Antibody Fv substitutions against a Deinococcus thioredoxin family protein

A tryptophan on a helix is the landmark of this site on the target, a thioredoxin family protein from Deinococcus. Acidic side chains line the same helix, and the loop that follows presents an arginine and a methionine. The binder is an antibody Fv, numbered sequentially along each chain.

Target sequence: MPVTRLEICTEHLSIEVREALLDAVWNALRISPGMVTADGNVELALAQCDPDIRPEDAPLVRVDGQEFRNVTPERLVTLMKRWSR

Starting Fv: VH: EVQLVESGGGLVQPGGSLRLSCAASGFIFTYKVMNWVRQAPGKGLEWVGEIATLGNDYTTHYAESVKGRFTISRDDSKNSLYLQMNSLKTEDTAVYYCARIEFGIVGGSYGGYLMDPWGQGTTVTVSS VL: DIVMTQTPLSLSVTPGQPASISCKSSQSLLRGEGNNNLNWVLQKPGQSPQRLIYEASKRASGVPDRFSGSGSGTDFTLKISRVEAEDVGVYYCMQLTQPPTFGQGTKLEIK

This is the structural model for those sequences.
């Protein structure tokens, strides 16, 4: 079955911002990096995505390769709602 | 030094109300999901409820045994978590702990989540 | 709700001998390749609970290496290779999906 890949790109992320994004995912989906949701629909990855990512575009998030720029923890929560229901 | 300190426990009669507080320090409180867990005398641990962050609209969830009677809230400006307990019953007698949901880290990589730390607990006694 | 069942509920061990505690969940806790959402918590006498094992097998910081966790899916085990007096207390397995749930606890005592 196809699994939607939610990818948080590590370029230009401070540890604080990275952990805030990971906390937002756990709060919404109950997964950490490398895990798949209980229904099997979403996988979380934390990875380097593109060496050319500009600091002004971070945090960068990909959903099956589609890129979203400047994703705050709050925007990430909103983004995840579109997939979860 | 990450700390959670509960307060507000005491003796209350059935049907009464009590408000517990949990003061947090040593971490960025606003990013963390917080939980209440209780332990009746001589019994095991029982999850009471959780409260999400501002980014998730402070959404709360409760154990069925307390739903409708207990309300969890937080004040991020004061690094504080609260538990409002109404319509208390004798079976609510317990030590109440607050606990933070936090990452495990293994070999520099993020692992699963755990409750860490736990506070010292505050005792609630519901008795005639 | 995911029901967590521990066996035994009480365990009396001679110092220096091994101990083993079983935890079974009513639903799989496996979340991806090798990732199990299962924690172990220890409550020593007169103390609040403290972290011990997370993700089924990973020791939390400061936990001695005589503690090990294993298992996957629905069946999990906590082992203590050589029980020491300081290991006395109640061990709980727990899971953090929605909602969080705990096993009944296993009280470990020294013979």
């Amino acid at each position: 079955m196809p699994v939607t890949r939610l990818e948080i790109c590590t370029e230009h992320l401070s540890i604080e911002v990275r952990e805030a994004l990971l906390d937002a995912v756990w709060n919404a989906l109950r997964i950490s990096p490398g895990m798949v949701t209980a229904d099997g629909n979403v996988e979380l990855a934390l990875a380097q995505c593109d060496p050319d990512i500009r600091p002004e575009d971070a945090p960068l998030v990909r959903v099956d390769g589609q890129e979203f720029r400047n994703v705050t923890p709050e925007r990430l929560v909103t983004l995840m709602k579109r997939w979860s229901r | 030094e990450v700390q959670l300190v509960e307060s507000g426990g005491g003796l209350v009669q059935p049907g009464g109300s009590l408000r517990l507080s949990c003061a947090a320090s040593g971490f960025i409180f606003t990013y963390k999901v917080m939980n209440w867990v209780r332990q009746a005398p001589g019994k095991g641990l029982e999850w009471v409820g959780e409260i999400a962050t501002l980014g998730n609209d402070y959404t709360t969830h409760y154990a069925e045994s307390v739903k409708g009677r207990f309300t969890i809230s937080r004040d991020d400006s004061k690094n504080s978590l609260y538990l409002q307990m109404n319509s208390l019953k004798t079976e609510d007698t317990a030590v109440y702990y607050c606990a933070r949901i936090e990452f495990g880290i293994v070999g520099g990589s993020y692992g699963g989540y755990l409750m860490d730390p736990w506070g010292q607990g505050t005792t609630v006694t519901v008795s005639s | 709700d995911i029901v967590m069942t521990q066996t035994p509920l009480s365990l009396s061990v001679t110092p220096g001998q091994p101990a083993s505690i079983s935890c079974k969940s009513s639903q799989s806790l496996l979340r991806g390749e090798g990732n199990n959402n299962l924690n172990w918590v220890l409550q020593k006498p007169g103390q609040s609970p403290q972290r011990l094992i997370y993700e089924a097998s990973k020791r939390a910081s400061g936990v001695p290496d005589r503690f090990s966790g294993s298992g996957s899916g629905t069946d999990f085990t906590l082992k203590i290779s050589r029980v020491e007096a300081e290991d006395v207390g109640v061990y709980y397995c727990m899971q953090l999906t929605q909602p969080p749930t705990f096993g009944q606890g296993t009280k470990l005592e020294i013979k």

Every structure and outcome here comes from computational prediction, and none has been measured at the bench. Each mutant is built on and compared with the template, meaning the best design so far. In the starting model, the heavy chain covers the target helix around E19, D23 and W26, while the light chain lies mostly against the loop around target M35.

1. Heavy-chain Y31K replaces a CDR-H1 tyrosine that rests against target A20. The substitution is predicted to be strongly deleterious, and the starting design remains the template. The mutant cannot be placed reliably on the target, so its contacts are unknown. A flat ring plausibly covers the alanine methyl group better than a flexible, charged lysine does.

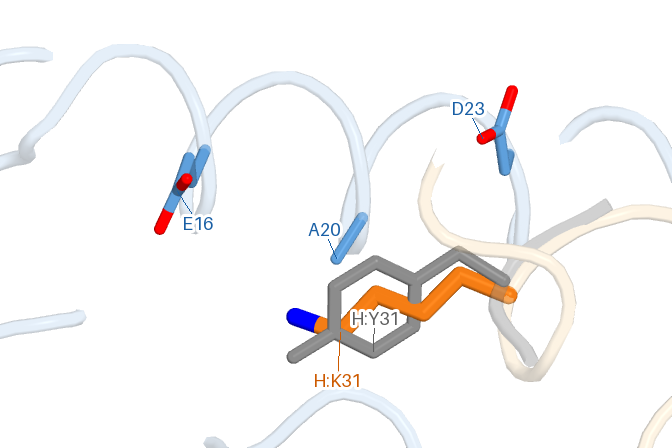
Heavy-chain Y31K is laid onto the template's pose, with the old side chain in gray, the new one in orange and target E16, A20 and D23 in blue. The close-ups each come from a single predicted structure, whose polar contacts are dashed; a bond that most other predictions lack is treated as absent in the text.

2. Heavy-chain E50L puts leucine in place of the CDR-H2 glutamate that forms a salt bridge with target R30. This is computed to be highly unfavorable, and the glutamate stays. No dependable complex emerges. Leucine cannot pair with a guanidinium group, so loss of the charge partner is a likely cause.

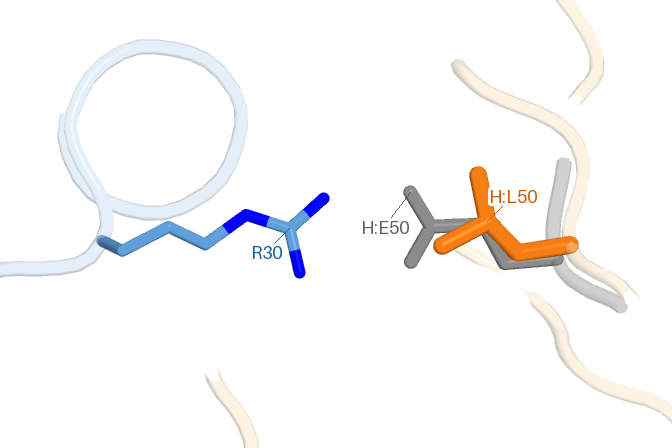
Heavy-chain E50L is overlaid on the template's pose beside target R30.

3. Light-chain N35K changes a CDR-L1 asparagine that hydrogen bonds to the backbone of target G34 and lies against target M35. The substitution is predicted to boost binding, and this mutant becomes the template. Lysine gives up the hydrogen bond and lies along both residues. Elsewhere, heavy-chain Y113 settles against target D23, while heavy-chain F103 leaves target L22. The lysine's long methylene stretch may cover this loop well enough to outweigh the lost polar contact.

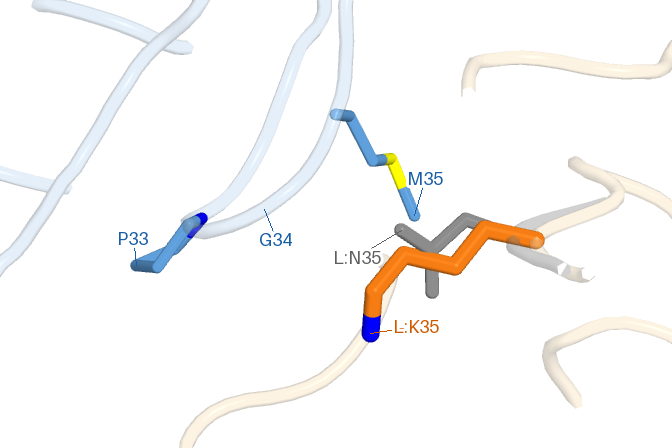
Light-chain N35K is shown with target P33, G34 and M35.

4. Light-chain G32R adds a long, charged side chain at a CDR-L1 glycine that only grazes target V36. Predicted binding is sharply diminished, so the template is unchanged. The modelled placement is too uncertain to read contacts from. Arginine may crowd the target loop, or CDR-L1 may need the backbone freedom of glycine.

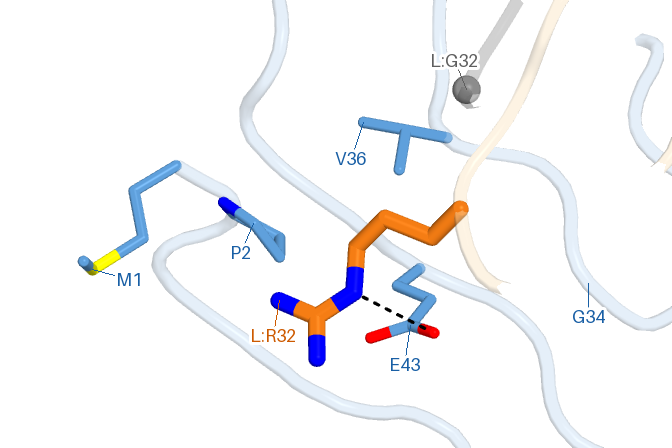
Light-chain G32R appears with target M1, P2, G34, V36 and E43.

5. Heavy-chain Y31L swaps the tyrosine over target A20 for an aliphatic residue. The result is computed to be very unfavorable, and tyrosine is retained. The mutant has no trustworthy binding geometry. Since both leucine and lysine fare badly, hydrophobicity alone seems insufficient, and the ring's shape or reach may matter.

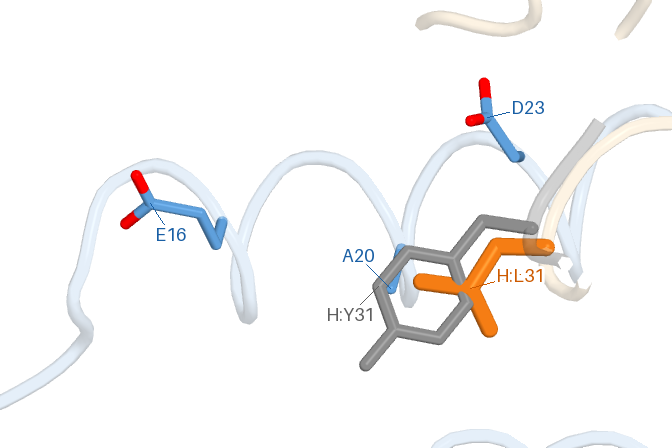
Heavy-chain Y31L is superimposed on the template's pose near target E16, A20 and D23.

6. Light-chain E55Y introduces an aromatic ring where a CDR-L2 glutamate leans on target M35. It is predicted to be severely deleterious and is not carried forward. The prediction settles on no reliable arrangement. Aromatic rings often pair well with methionine, but this position may depend on glutamate's shape or charge.

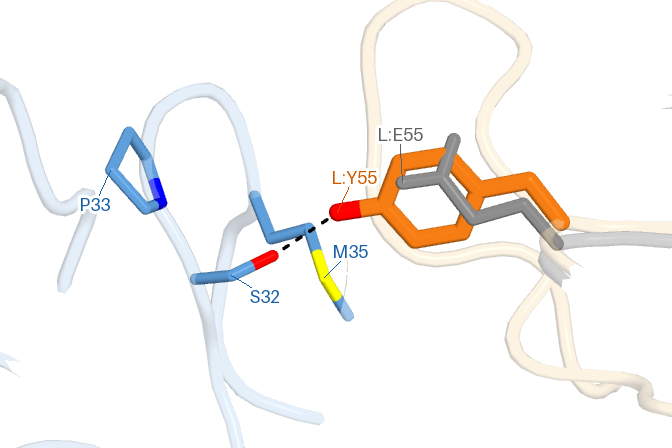
Light-chain E55Y is drawn with target S32, P33 and M35.

7. Heavy-chain I101L and light-chain G32H come together. The CDR-H3 isoleucine sits against target W26, and the glycine brushes target V36. The pair is predicted to diminish binding greatly, and neither is kept. With the complex poorly defined, the effects cannot be separated. The result fits a need for glycine, as mutant 4 suggests, but altered branching beside the tryptophan could also contribute.

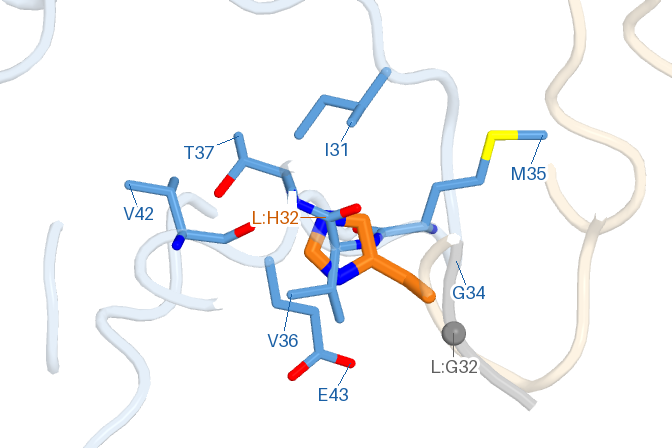
Light-chain G32H is laid onto the template's pose among target residues including G34, M35, V36 and T37.

8. Light-chain E55L places leucine at the glutamate that contacts target M35. This is computed to be strongly unfavorable, leaving the template as it is. Leucine scarcely reaches the methionine. Heavy-chain F103 gains contact with target L22 and D23, and light-chain E33 with target G34, but heavy-chain Y110 loses a hydrogen bond to target R18 and heavy-chain Y113 its packing against target D23. Taken with E55Y, this suggests that glutamate's shape or polarity helps seat the interface, although no charge partner on the target is evident.

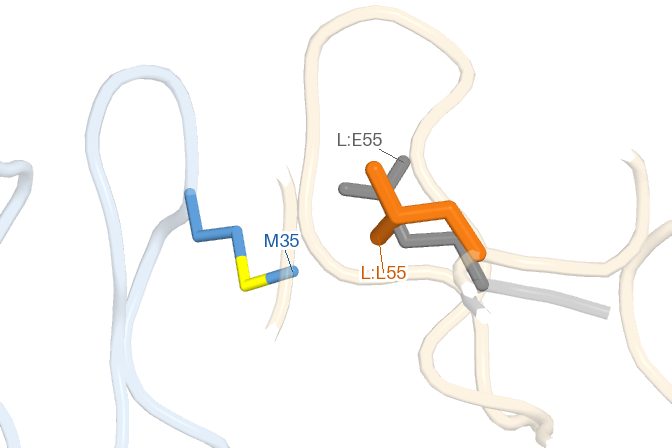
Light-chain E55L is shown beside target M35.

9. Heavy-chain E50D shortens the acid paired with target R30 by a methylene group. The predicted effect is deleterious by a wide margin, and glutamate is kept. No credible docked structure is available to inspect. Aspartate preserves the charge that leucine removes, so the salt bridge probably requires reach as well as charge.

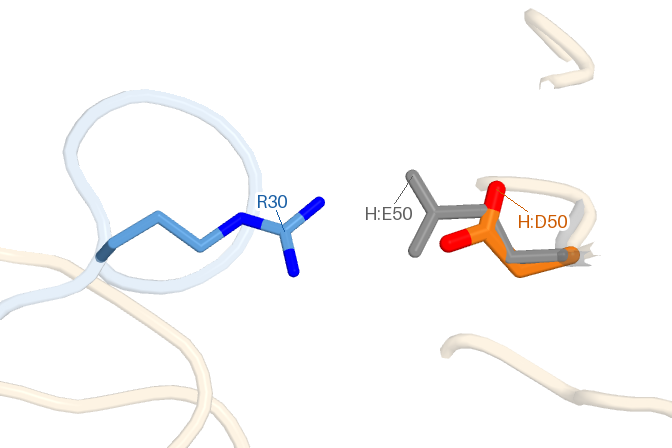
Heavy-chain E50D is overlaid on the template's pose with target R30.

10. Light-chain T97A trims a CDR-L3 threonine in marginal contact with target R30. The substitution is predicted to be beneficial and joins light-chain N35K in the template. Alanine makes similarly faint contact, and heavy-chain I28 loses its packing against target E16. These contacts do not explain the gain.

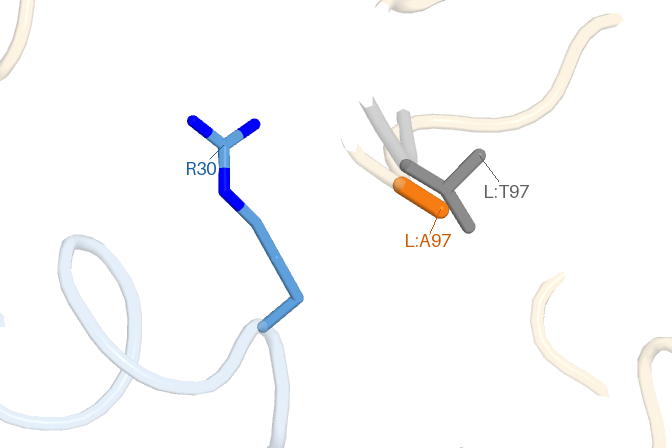
Light-chain T97A is drawn next to target R30.

11. Light-chain A97V enlarges that alanine at the fringe of target R30. Valine is computed to be unfavorable, so alanine stays. The new side chain still only skims the arginine. Heavy-chain I28 regains target E16 and light-chain N37 meets target M35, while light-chain R31 loses a backbone hydrogen bond with target V36 and light-chain E55 parts from target M35. Threonine and valine both branch at the beta carbon, which may suit this loop less well than alanine's small methyl group.

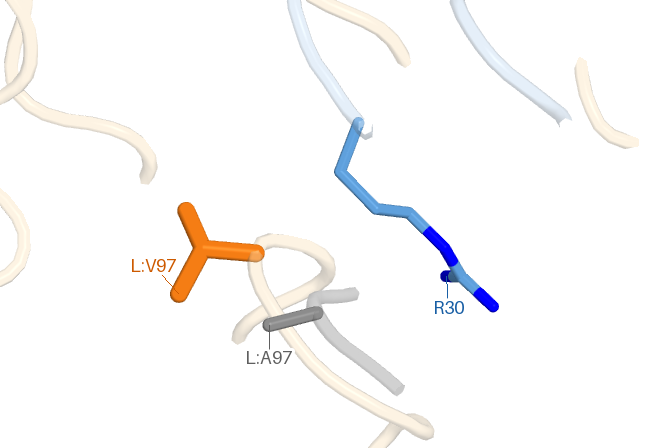
Light-chain A97V is drawn next to target R30.

12. Heavy-chain G112M is combined with light-chain P100E. The CDR-H3 glycine lightly contacts target S32 and M35, and the CDR-L3 proline just reaches target R30. Together they are predicted to diminish binding substantially, and both are dropped. Methionine packs against target M35, and glutamate forms a salt bridge with target R30. Light-chain K35 trades its packing on target G34 for a hydrogen bond to the backbone of target P33, and light-chain E55 loses target M35. Replacing glycine or proline may disturb loop shape more than the added contacts repay, though neither substitution is tested alone.

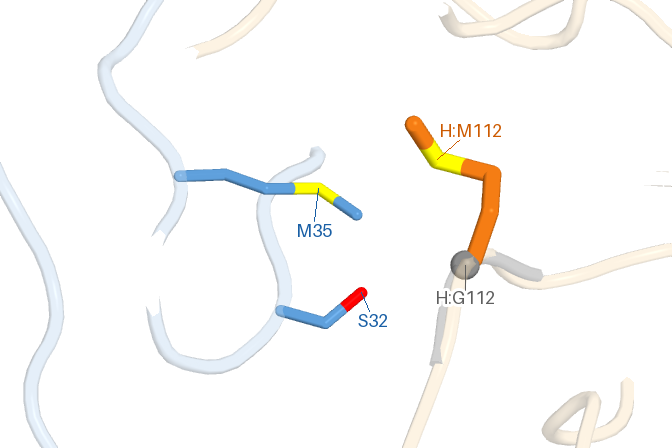
Heavy-chain G112M appears with target S32 and M35.

13. Heavy-chain N56V alters a CDR-H2 asparagine lying against target N27 and V77. The mutant is predicted to be deleterious and is set aside. Valine keeps target V77 but loses N27. Heavy-chain I28 picks up target E16, and target E19 gains both a salt bridge with heavy-chain K32 and a like-charged neighbor in heavy-chain E102. A polar amide is probably the better match for the target asparagine.

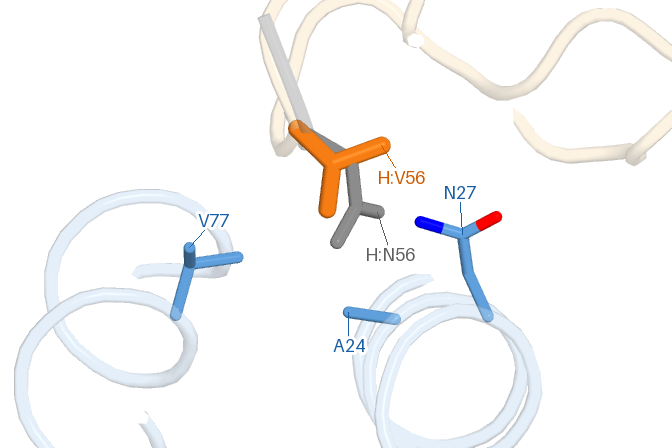
Heavy-chain N56V is shown with target A24, N27 and V77.

14. Heavy-chain L54S and F103I change a CDR-H2 leucine with no consistent target contact and a CDR-H3 phenylalanine resting on target E19. The combination is computed to be favorable, and both enter the template. Serine likewise has no steady partner, and isoleucine only brushes target L22, S32 and P33. Heavy-chain I28 regains target E16, while heavy-chain E102 comes close to the like charges of target E19 and D23. The contacts offer no clear explanation, and the benefit cannot be assigned to either substitution.

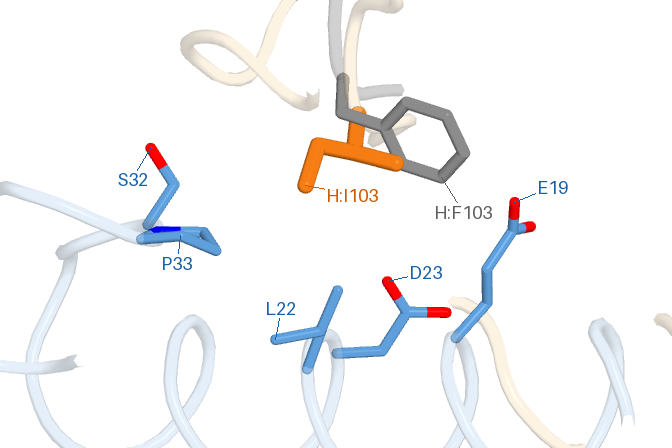
Heavy-chain F103I is drawn among target E19, L22, D23, S32 and P33.

15. Heavy-chain Y113R replaces a CDR-H3 tyrosine that hydrogen bonds to target D23 and to the backbone of target L22 and D23, while nestling against target D23, W26 and S32. Arginine is predicted to be highly deleterious, and the template stands. The mutant's position on the target is unresolved. Although arginine could in principle pair with the aspartate, it probably cannot reproduce the combined fit of ring and hydroxyl.

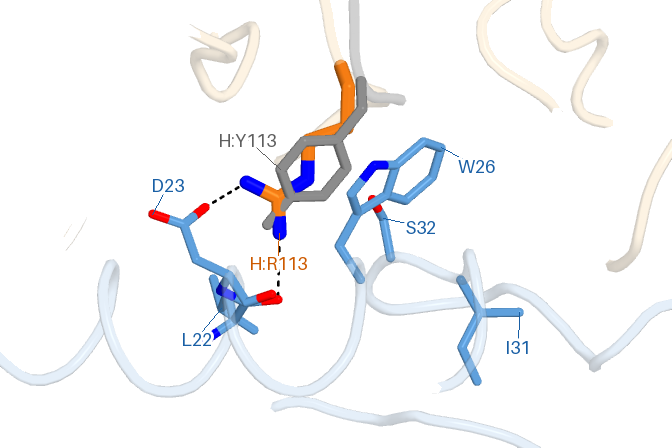
Heavy-chain Y113R is shown with target L22, D23, W26, I31 and S32.

16. Heavy-chain Y110K exchanges another CDR-H3 tyrosine, which hydrogen bonds to target R18 and E19 and packs against them and target L22, P33 and L46. The change is computed to be markedly unfavorable, so tyrosine remains. Lysine lies against target E19 and forms a salt bridge with it, but the other contacts disappear. An ion pair seems a poor exchange for broad coverage of this partly hydrophobic patch.

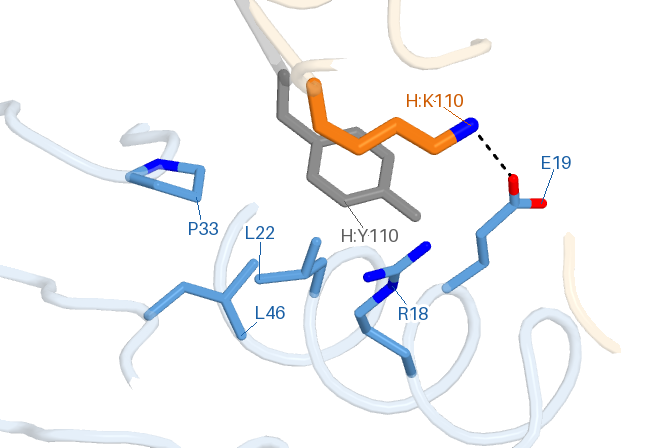
Heavy-chain Y110K appears with target R18, E19, L22, P33 and L46.

17. Heavy-chain V33A and A52I shrink a CDR-H1 valine that contacts target W26 and N27 and enlarge a CDR-H2 alanine that grazes target N27. The pair is predicted to be roughly neutral, and the template is retained. Isoleucine now packs against target N27, which the new alanine hardly reaches. Light-chain N37 gains contact with target W26 and a hydrogen bond to the backbone of target R30, while heavy-chain I101 loses the tryptophan. Bulk added at one position may offset bulk removed at the other.

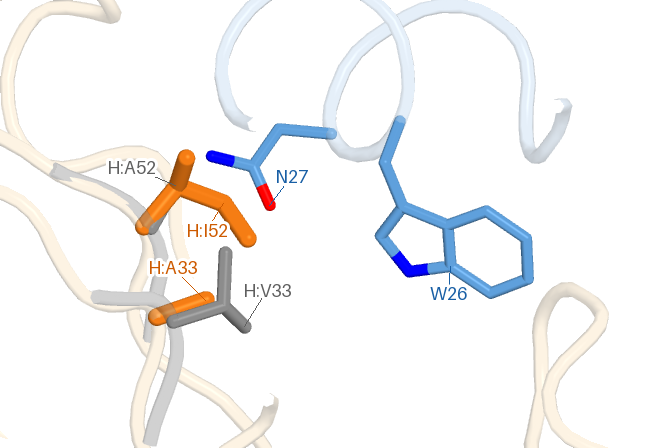
Heavy-chain V33A and A52I are shown with target W26 and N27.

The best design of the series is mutant 14, which carries light-chain N35K and T97A with heavy-chain L54S and F103I. It is computed to be far more favorable than the starting Fv, and its interface is modelled with confidence.

Final Fv: VH: EVQLVESGGGLVQPGGSLRLSCAASGFIFTYKVMNWVRQAPGKGLEWVGEIATSGNDYTTHYAESVKGRFTISRDDSKNSLYLQMNSLKTEDTAVYYCARIEIGIVGGSYGGYLMDPWGQGTTVTVSS VL: DIVMTQTPLSLSVTPGQPASISCKSSQSLLRGEGKNNLNWVLQKPGQSPQRLIYEASKRASGVPDRFSGSGSGTDFTLKISRVEAEDVGVYYCMQLAQPPTFGQGTKLEIK

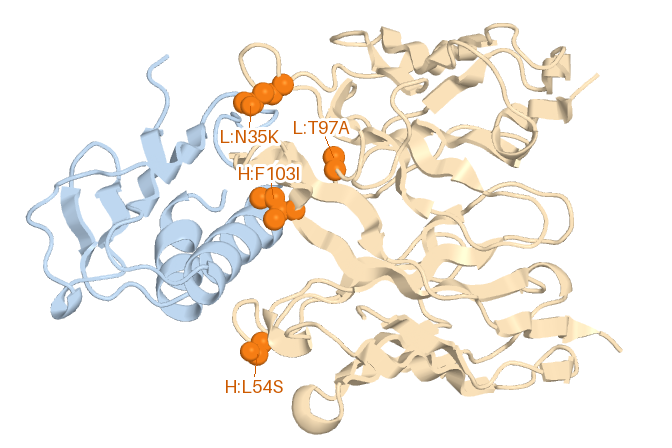
The whole final complex is shown with the target in pale blue, the binder in pale orange and the side chains that differ from the start as orange spheres.

Against this target, the predictions favor tyrosines along the helix: heavy-chain Y31 over target A20, heavy-chain Y110 across target R18, E19 and the adjoining hydrophobic patch, and heavy-chain Y113 beside target D23 and W26. They favor a full-length glutamate at heavy-chain position 50 for target R30, and asparagine over valine at heavy-chain position 56 for target N27. In the final model, heavy-chain V33 and I101 and light-chain L96 surround the tryptophan with aliphatic side chains, and some repacking there appears tolerable.

Along the target's M35 loop, the preferred light-chain residues are lysine at 35, glutamate at 55 and glycine at 32. Alanine fares better than a beta-branched residue at light-chain 97, and heavy-chain S54 and I103 are favored as a pair. The predictions argue against trading the interface tyrosines for charged side chains, shortening or removing the acid that meets target R30, and placing bulky residues at the loop glycines tested, even when a mutant shows attractive new contacts.